The target is a DUF448 domain-containing protein from Actinomycetota.

Target sequence: MTEPVRTCVGCGRKAPQSELARFAAPDGTLVADRKRRLSGRGAYTCRSAACFERARARRAFARTLRRAVAVPAGLNALLDEG

Starting binder: GNEDELDIDVEAVEKRVEKFMKRIRKELDKVKSEDDLRKFRYILENASEEMFDMFDKLFNKAEKMGDIELKKAIEKEFDKFLSFVFEVMKKINQ

Co-folded model of the target and the binder:
């Protein structure tokens, strides 16, 4: 098994990295890292608007990324899987 | 750390955030040169890491207790801390 297991910062589910969306904030603004190009700390959520919104409401992105993070409006619409 | 003062006392959290901000403002006032700025960045980074560690423990404890009002109070203080760091970073990166 070569795929890392990550934890959704919205709901706490552990899953293979490929099942989760990755986010980073290289300049302090949260972006979806769909191709996993961005180096450094990442935050992961289930690919659902509900898990993204829970993470945002819990300030989980800032907590996980260890920095002040601006969360753009509409970013969860890009995750629309359910 | 200061585990007794972090035991879900919102007033203690508020005082800790104020102490952090006061300390950072004092250190920022000392910045006169590029060398001072480099030292300040390390001070800010290290102090911020301590604050993130504290807030992690507070959030985890509040979640285990299921206390919604406590969680909201912690979130308010966390947002205050983040906003302050963001503004400081804007100043020193401009």
């Amino acid at each position: 098994m070569t795929e890392p297991v990550r934890t959704c910062v919205g709901c706490g589910r552990k899953a293979p990295q490929s099942e989760l969306a990755r986010f980073a904030a290289p300049d302090g603004t949260l972006v979806a890292d769909r191709k996993r190009r961005l180096s450094g700390r990442g935050a992961y959520t289930c690919r659902s608007a509900a898990c993204f919104e829970r993470a945002r409401a819990r300030r989980a992105f800032a907590r996980t990324l260890r920095r002040a993070v601006a969360v753009p409006a509409g970013l969860n619409a890009l995750l629309d899987e359910g | 750390g200061n585990e007794d003062e972090l035991d879900i006392d919102v007033e203690a959290v508020e005082k800790r955030v104020e102490k952090f901000m006061k300390r950072i403002r004092k250190e920022l006032d000392k910045v006169k040169s590029e060398d001072d700025l480099r030292k300040f960045r390390y001070i800010l980074e290290n102090a911020s890491e301590e604050m993130f560690d504290m807030f992690d423990k507070l959030f985890n404890k509040a979640e285990k207790m299921g206390d919604i009002e406590l969680k909201k109070a912690i979130e308010k203080e966390f947002d205050k801390f983040l906003s302050f760091v963001f503004e400081v970073m804007k100043k020193i990166n401009q």

Every structure and outcome here comes from computation, and none from measurement.

Do F52I and D56E hurt the binder's binding?

Prediction: Yes, severely. In the starting design, the binder's F52 rests against the target's R66 and R67, while D56, also on helix 2, only grazes R66. The candidate has no reliable docked position. Isoleucine branches close to the backbone and may fit poorly here, though either change could be responsible.

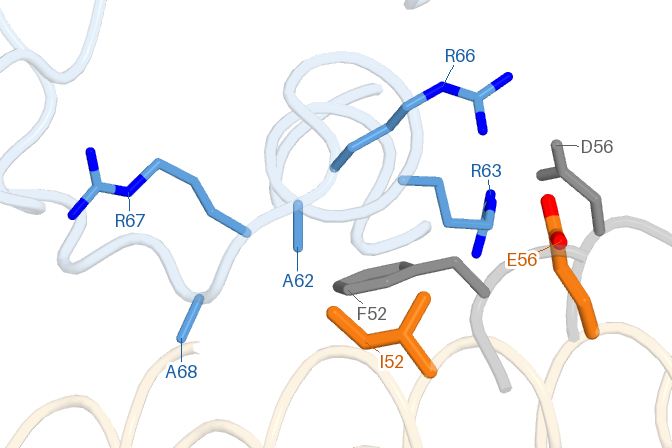
F52I and D56E near the target's R63, R66 and R67, with old side chains gray, new ones orange and target residues blue. Dashes in these pictures mark polar contacts in a single prediction; the description keeps to bonds found in a majority of the models.

Is the E75F, M89Q candidate a gain, a loss or neutral for binding?

Prediction: A gain. On binder helix 3, E75 hardly reached the target's R58 and R59, whereas phenylalanine lies against both. Arginine offers a flat charged group and a hydrocarbon stem, either of which can suit a ring. Q89 adds only a light touch on target A68, and binder F78 loses target A62. The ring is the likelier cause, and both changes enter the current lead.

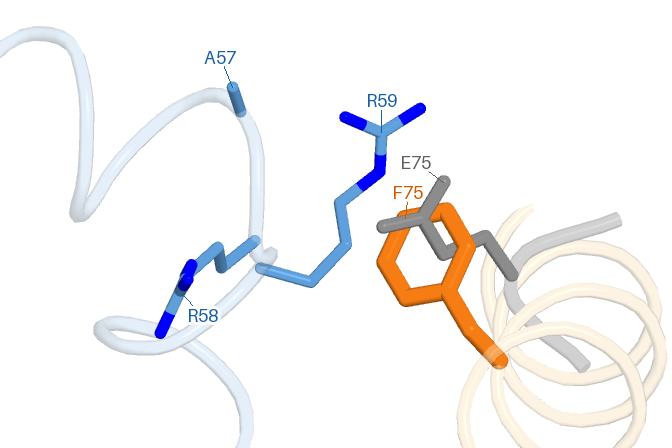
E75F beside the target's A57, R58 and R59.

How would binding shift if the binder took on F52Q and D79E?

Prediction: It would weaken sharply. No dependable complex emerges. Glutamine puts a polar group where F52 covered the target's R66 and R67. Glutamate keeps the charge of D79 but lengthens it, which could disturb its salt bridge with target R59.

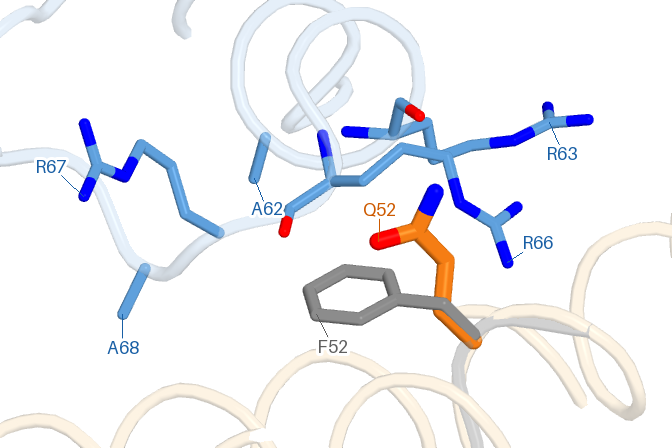
F52Q, overlaid on the earlier pose, near the target's R66 and R67.

Does binding survive D53Q and D79K intact?

Prediction: No, it weakens. The binder's D53 and D79 formed salt bridges with the target's R66 and R59, respectively, and their replacements only brush those partners. Binder E49 also loses a backbone hydrogen bond to R66. Neutralizing one acid and reversing the other probably costs attraction to this arginine-rich surface.

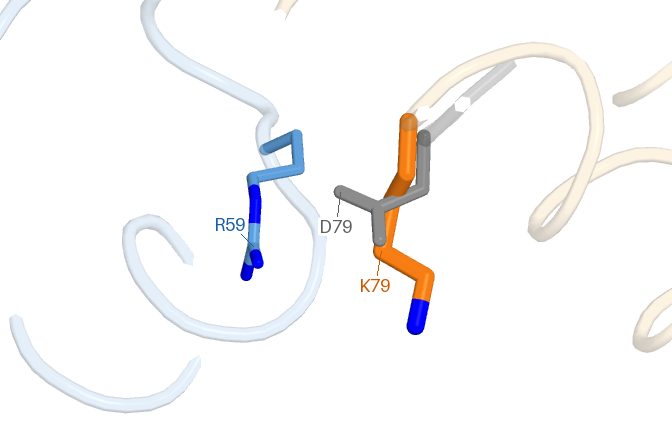
D79K beside the target's R59.

What do E49A, F52M, D53G and F78G do to affinity for the target?

Prediction: Affinity falls steeply. The model cannot place this candidate with confidence. It lacks both acids that held target R66, the ring against R66 and R67, and the helix 3 ring against R59 and R63. Glycines may also loosen the helices, so no single cause stands out.

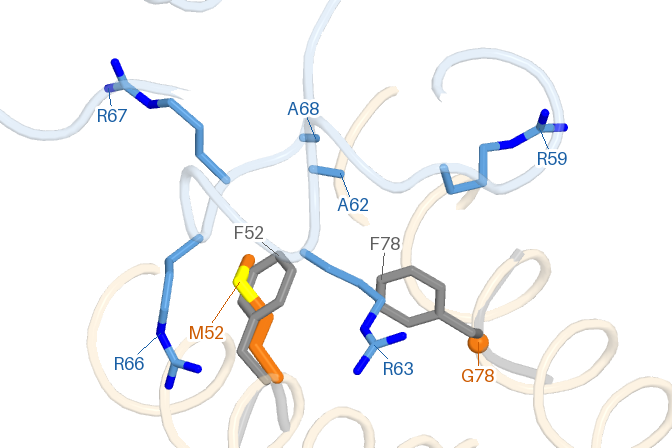
F52M and F78G, overlaid on the earlier pose, near the target's R59, R63, R66 and R67.

Do E45K and F59I hurt binding?

Prediction: No, they help. Binder position 45 makes no lasting contact either way, and I59 leans on target R63 as F59 did. Nearby, the binder's N60 gains a hydrogen bond to R63, and its E63 gains a salt bridge with target R58. The smaller side chain may let these neighbors settle, although it is not tested alone. Both changes are kept.

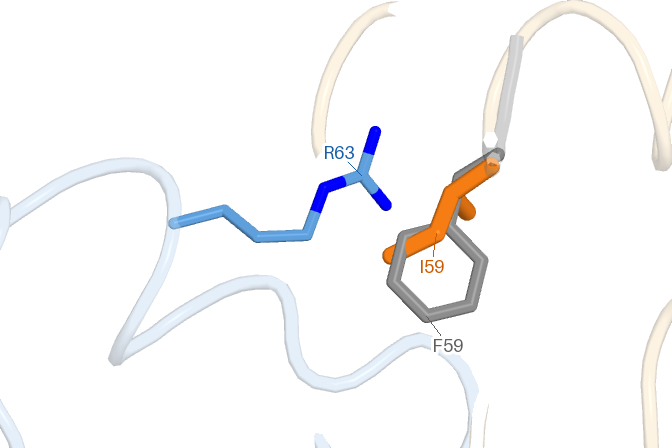
F59I beside the target's R63, with the earlier binder overlaid on the candidate's pose.

Gain, loss or neutral: where do E63R and L82F leave binding?

Prediction: A large loss. The candidate finds no convincing way to dock. Binder E63 paired with target R58, which an arginine would tend to repel. Binder L82 sat against the target's small A62 and A68, where a ring may be too bulky.

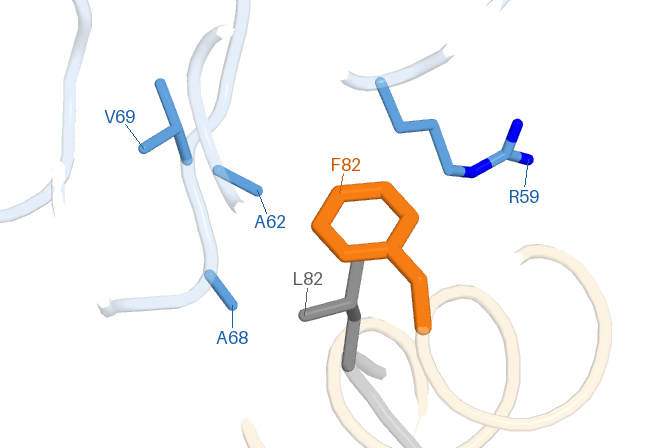
L82F near the target's A62 and A68.

How would binding respond to E49D and K71L?

Prediction: It would probably strengthen. The shorter D49 keeps both the salt bridge and the backbone hydrogen bond with target R66. Position 71, on helix 3, has no stable target contact before or after. Binder F78 regains target A62, but the contacts do not clearly explain the improvement. The current lead takes both changes.

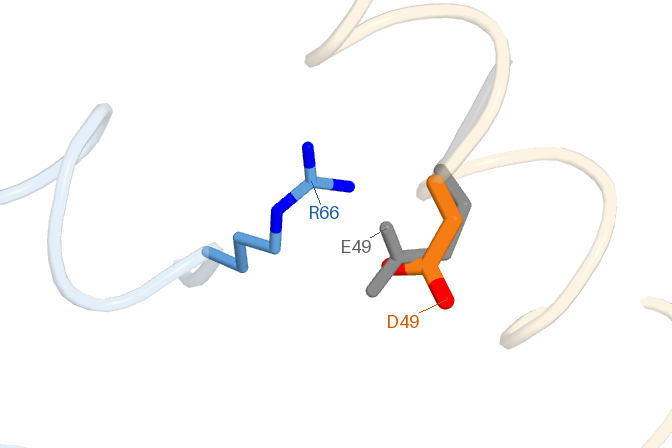
E49D beside the target's R66.

Does binding come through F52Y, D56N, E63K and D79E intact?

Prediction: No, it weakens drastically. The complex can no longer be modelled reliably. In the current lead, the binder's D56, E63 and D79 pair with the target's R63, R58 and R59, respectively. This candidate neutralizes the first acid, reverses the second and lengthens the third, while adding a hydroxyl to the ring against R63, R66 and R67. Lost charge pairing is a plausible contributor.

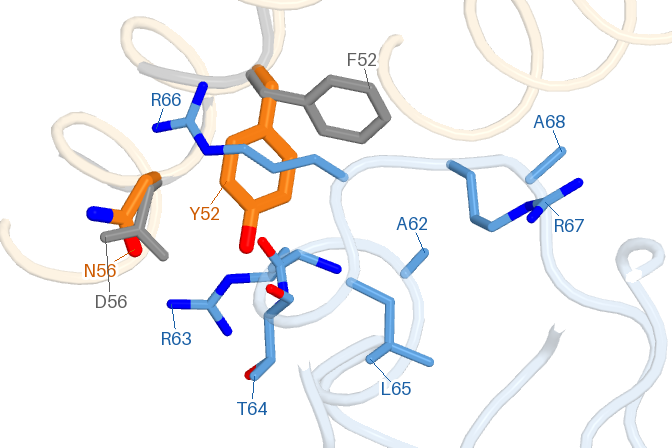
F52Y and D56N, overlaid on the earlier pose, near the target's R63, R66 and R67.

What is the effect of D49A, F52A, D56A and F75Y on affinity?

Prediction: Affinity decreases greatly. No trustworthy binding position remains. The alanines strip helix 2 of its salt bridges from D49 to target R66 and from D56 to target R63, along with the F52 ring. These losses probably matter more than a hydroxyl on the ring facing target R58 and R59.

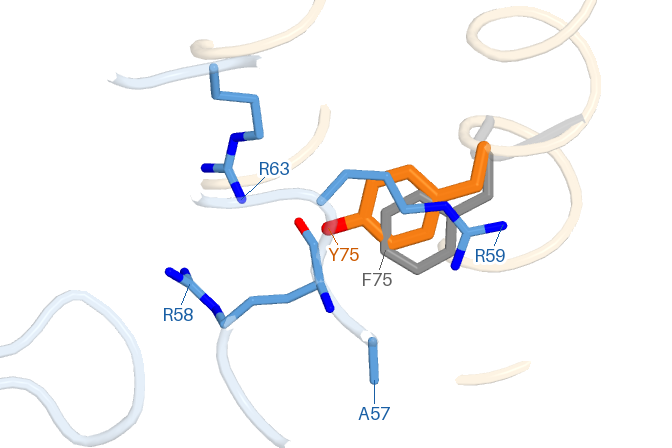
F75Y, overlaid on the earlier pose, near the target's R58 and R59.

Do D53P and F75Y hurt binding?

Prediction: Yes, they do. Y75 still lies against the target's R58 and R59, but P53 gives up the salt bridge with target R66. Binder D49 loses both its bonds to R66 too, while F52 picks up target A62. Proline removes a charge and can distort a helix, making it the likelier cause.

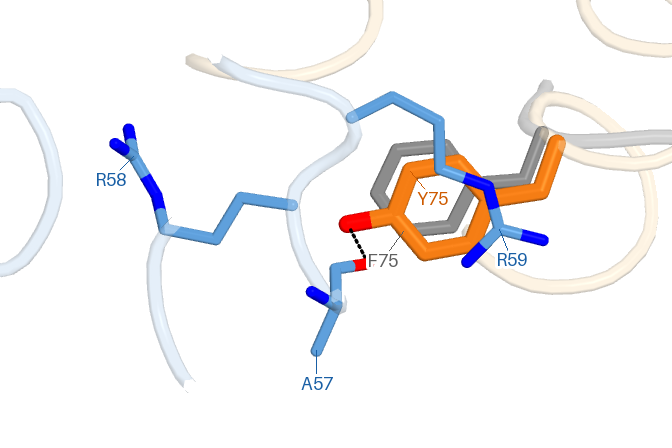
F75Y beside the target's A57, R58 and R59.

Is the candidate with D53Y, I59E, F78Y and L82M a gain, a loss or neutral for binding?

Prediction: A heavy loss. Its placement on the target is uncertain. D53Y removes an acid from target R66, and I59E puts a charge where a nonpolar side chain met target R63. F78Y and L82M reshape the packing around the target's R59, A62 and A68. Their separate effects cannot be told apart.

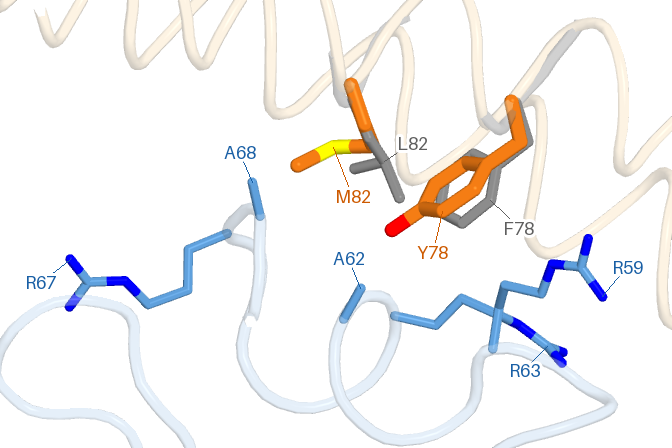
F78Y and L82M, overlaid on the earlier pose, near the target's R59, A62, R63 and A68.

How would binding shift with R25E and F86L?

Prediction: It would probably not shift. Position 25, on binder helix 1, has no persistent target contact with either charge. L86 rests on target A68 as F86 did, suggesting that this contact needs no ring. The current lead stays unchanged.

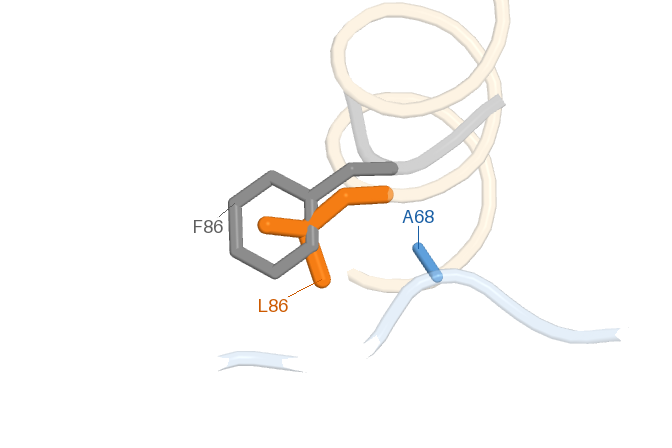
F86L beside the target's A68.

Does binding survive S33G, F52L, V85S and F86L intact?

Prediction: Yes, and it improves. Binder L86 now reaches along the target loop to V69 and A70 as well as A68. S85 newly grazes A68, and Q89 gains a hydrogen bond to target R67. Meanwhile L52 keeps only R66 of the ring's three arginine partners, and binder F78 loses target A62. Loop position 33 stays out of contact.

F86L made no apparent difference alongside R25E, so the other changes may help helix 3 meet the loop. Position 52 evidently can do without a ring in this setting. All four changes join the current lead.

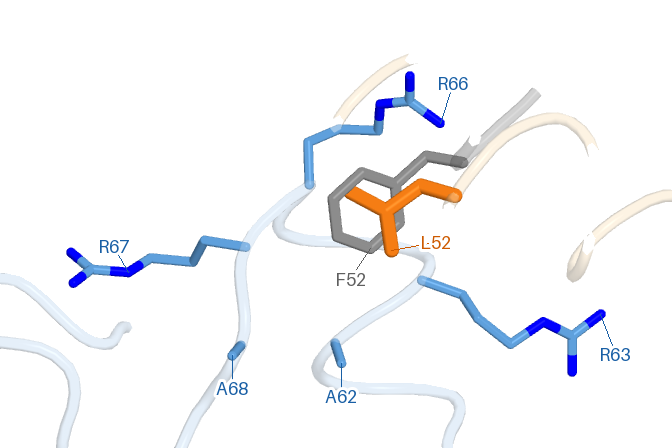
F52L near the target's R63, R66 and R67.

What do D9N and K32H do to affinity?

Prediction: They have no discernible effect. Both sit in binder loops, and neither the old nor the new side chains hold on to the target, which probably explains the result. Neither change is kept.

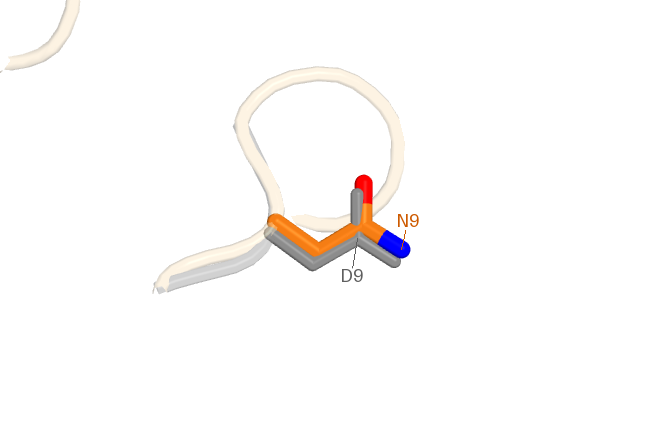
D9N, with no target residue close enough to draw.

Do E18D and K19D hurt binding?

Prediction: No, binding is essentially unchanged. These helix 1 positions make no sustained target contact before or after, so extra negative charge seems of little use here. The current lead stands.

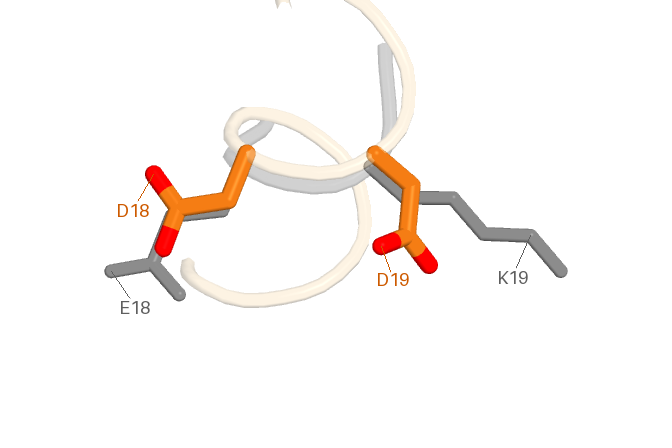
E18D and K19D, with no target residue close enough to draw.

The best design is therefore the candidate that added S33G, F52L, V85S and F86L to the earlier E75F, M89Q, E45K, F59I, E49D and K71L. Its interface is modelled with confidence, and it is predicted to bind far better than the start.

Final binder: GNEDELDIDVEAVEKRVEKFMKRIRKELDKVKGEDDLRKFRYILKNASDEMLDMFDKLINKAEKMGDIELLKAIFKEFDKFLSFSLEVQKKINQ

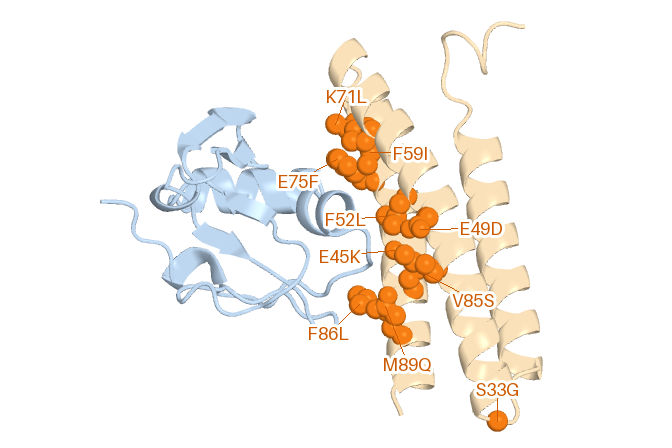
The final complex, with the target pale blue, the binder pale orange and side chains that differ from the start as orange spheres.

What does this target want from a binder? The predictions favor acids and nonpolar side chains on helices 2 and 3, arranged around the target's arginines. The binder's D49 and D53 pair with R66, D56 with R63, E63 with R58, and D79 with R59. Among them, binder L52 packs against R66, I59 against R63, F75 against R58 and R59, and F78 against R59 and R63. Binder leucines 82 and 86 cover the target's A62 and its loop from A68 to A70, while the amides of N60 and Q89 hydrogen-bond to R63 and R67.

The predictions disfavor removing or reversing those acids, putting proline or glycine into the contact helices, and altering F78 or L82. Position 52 appears selective: phenylalanine and leucine are accommodated, while every candidate with another residue there fares much worse. Since the changes always come in groups, these preferences are inferences about any single position.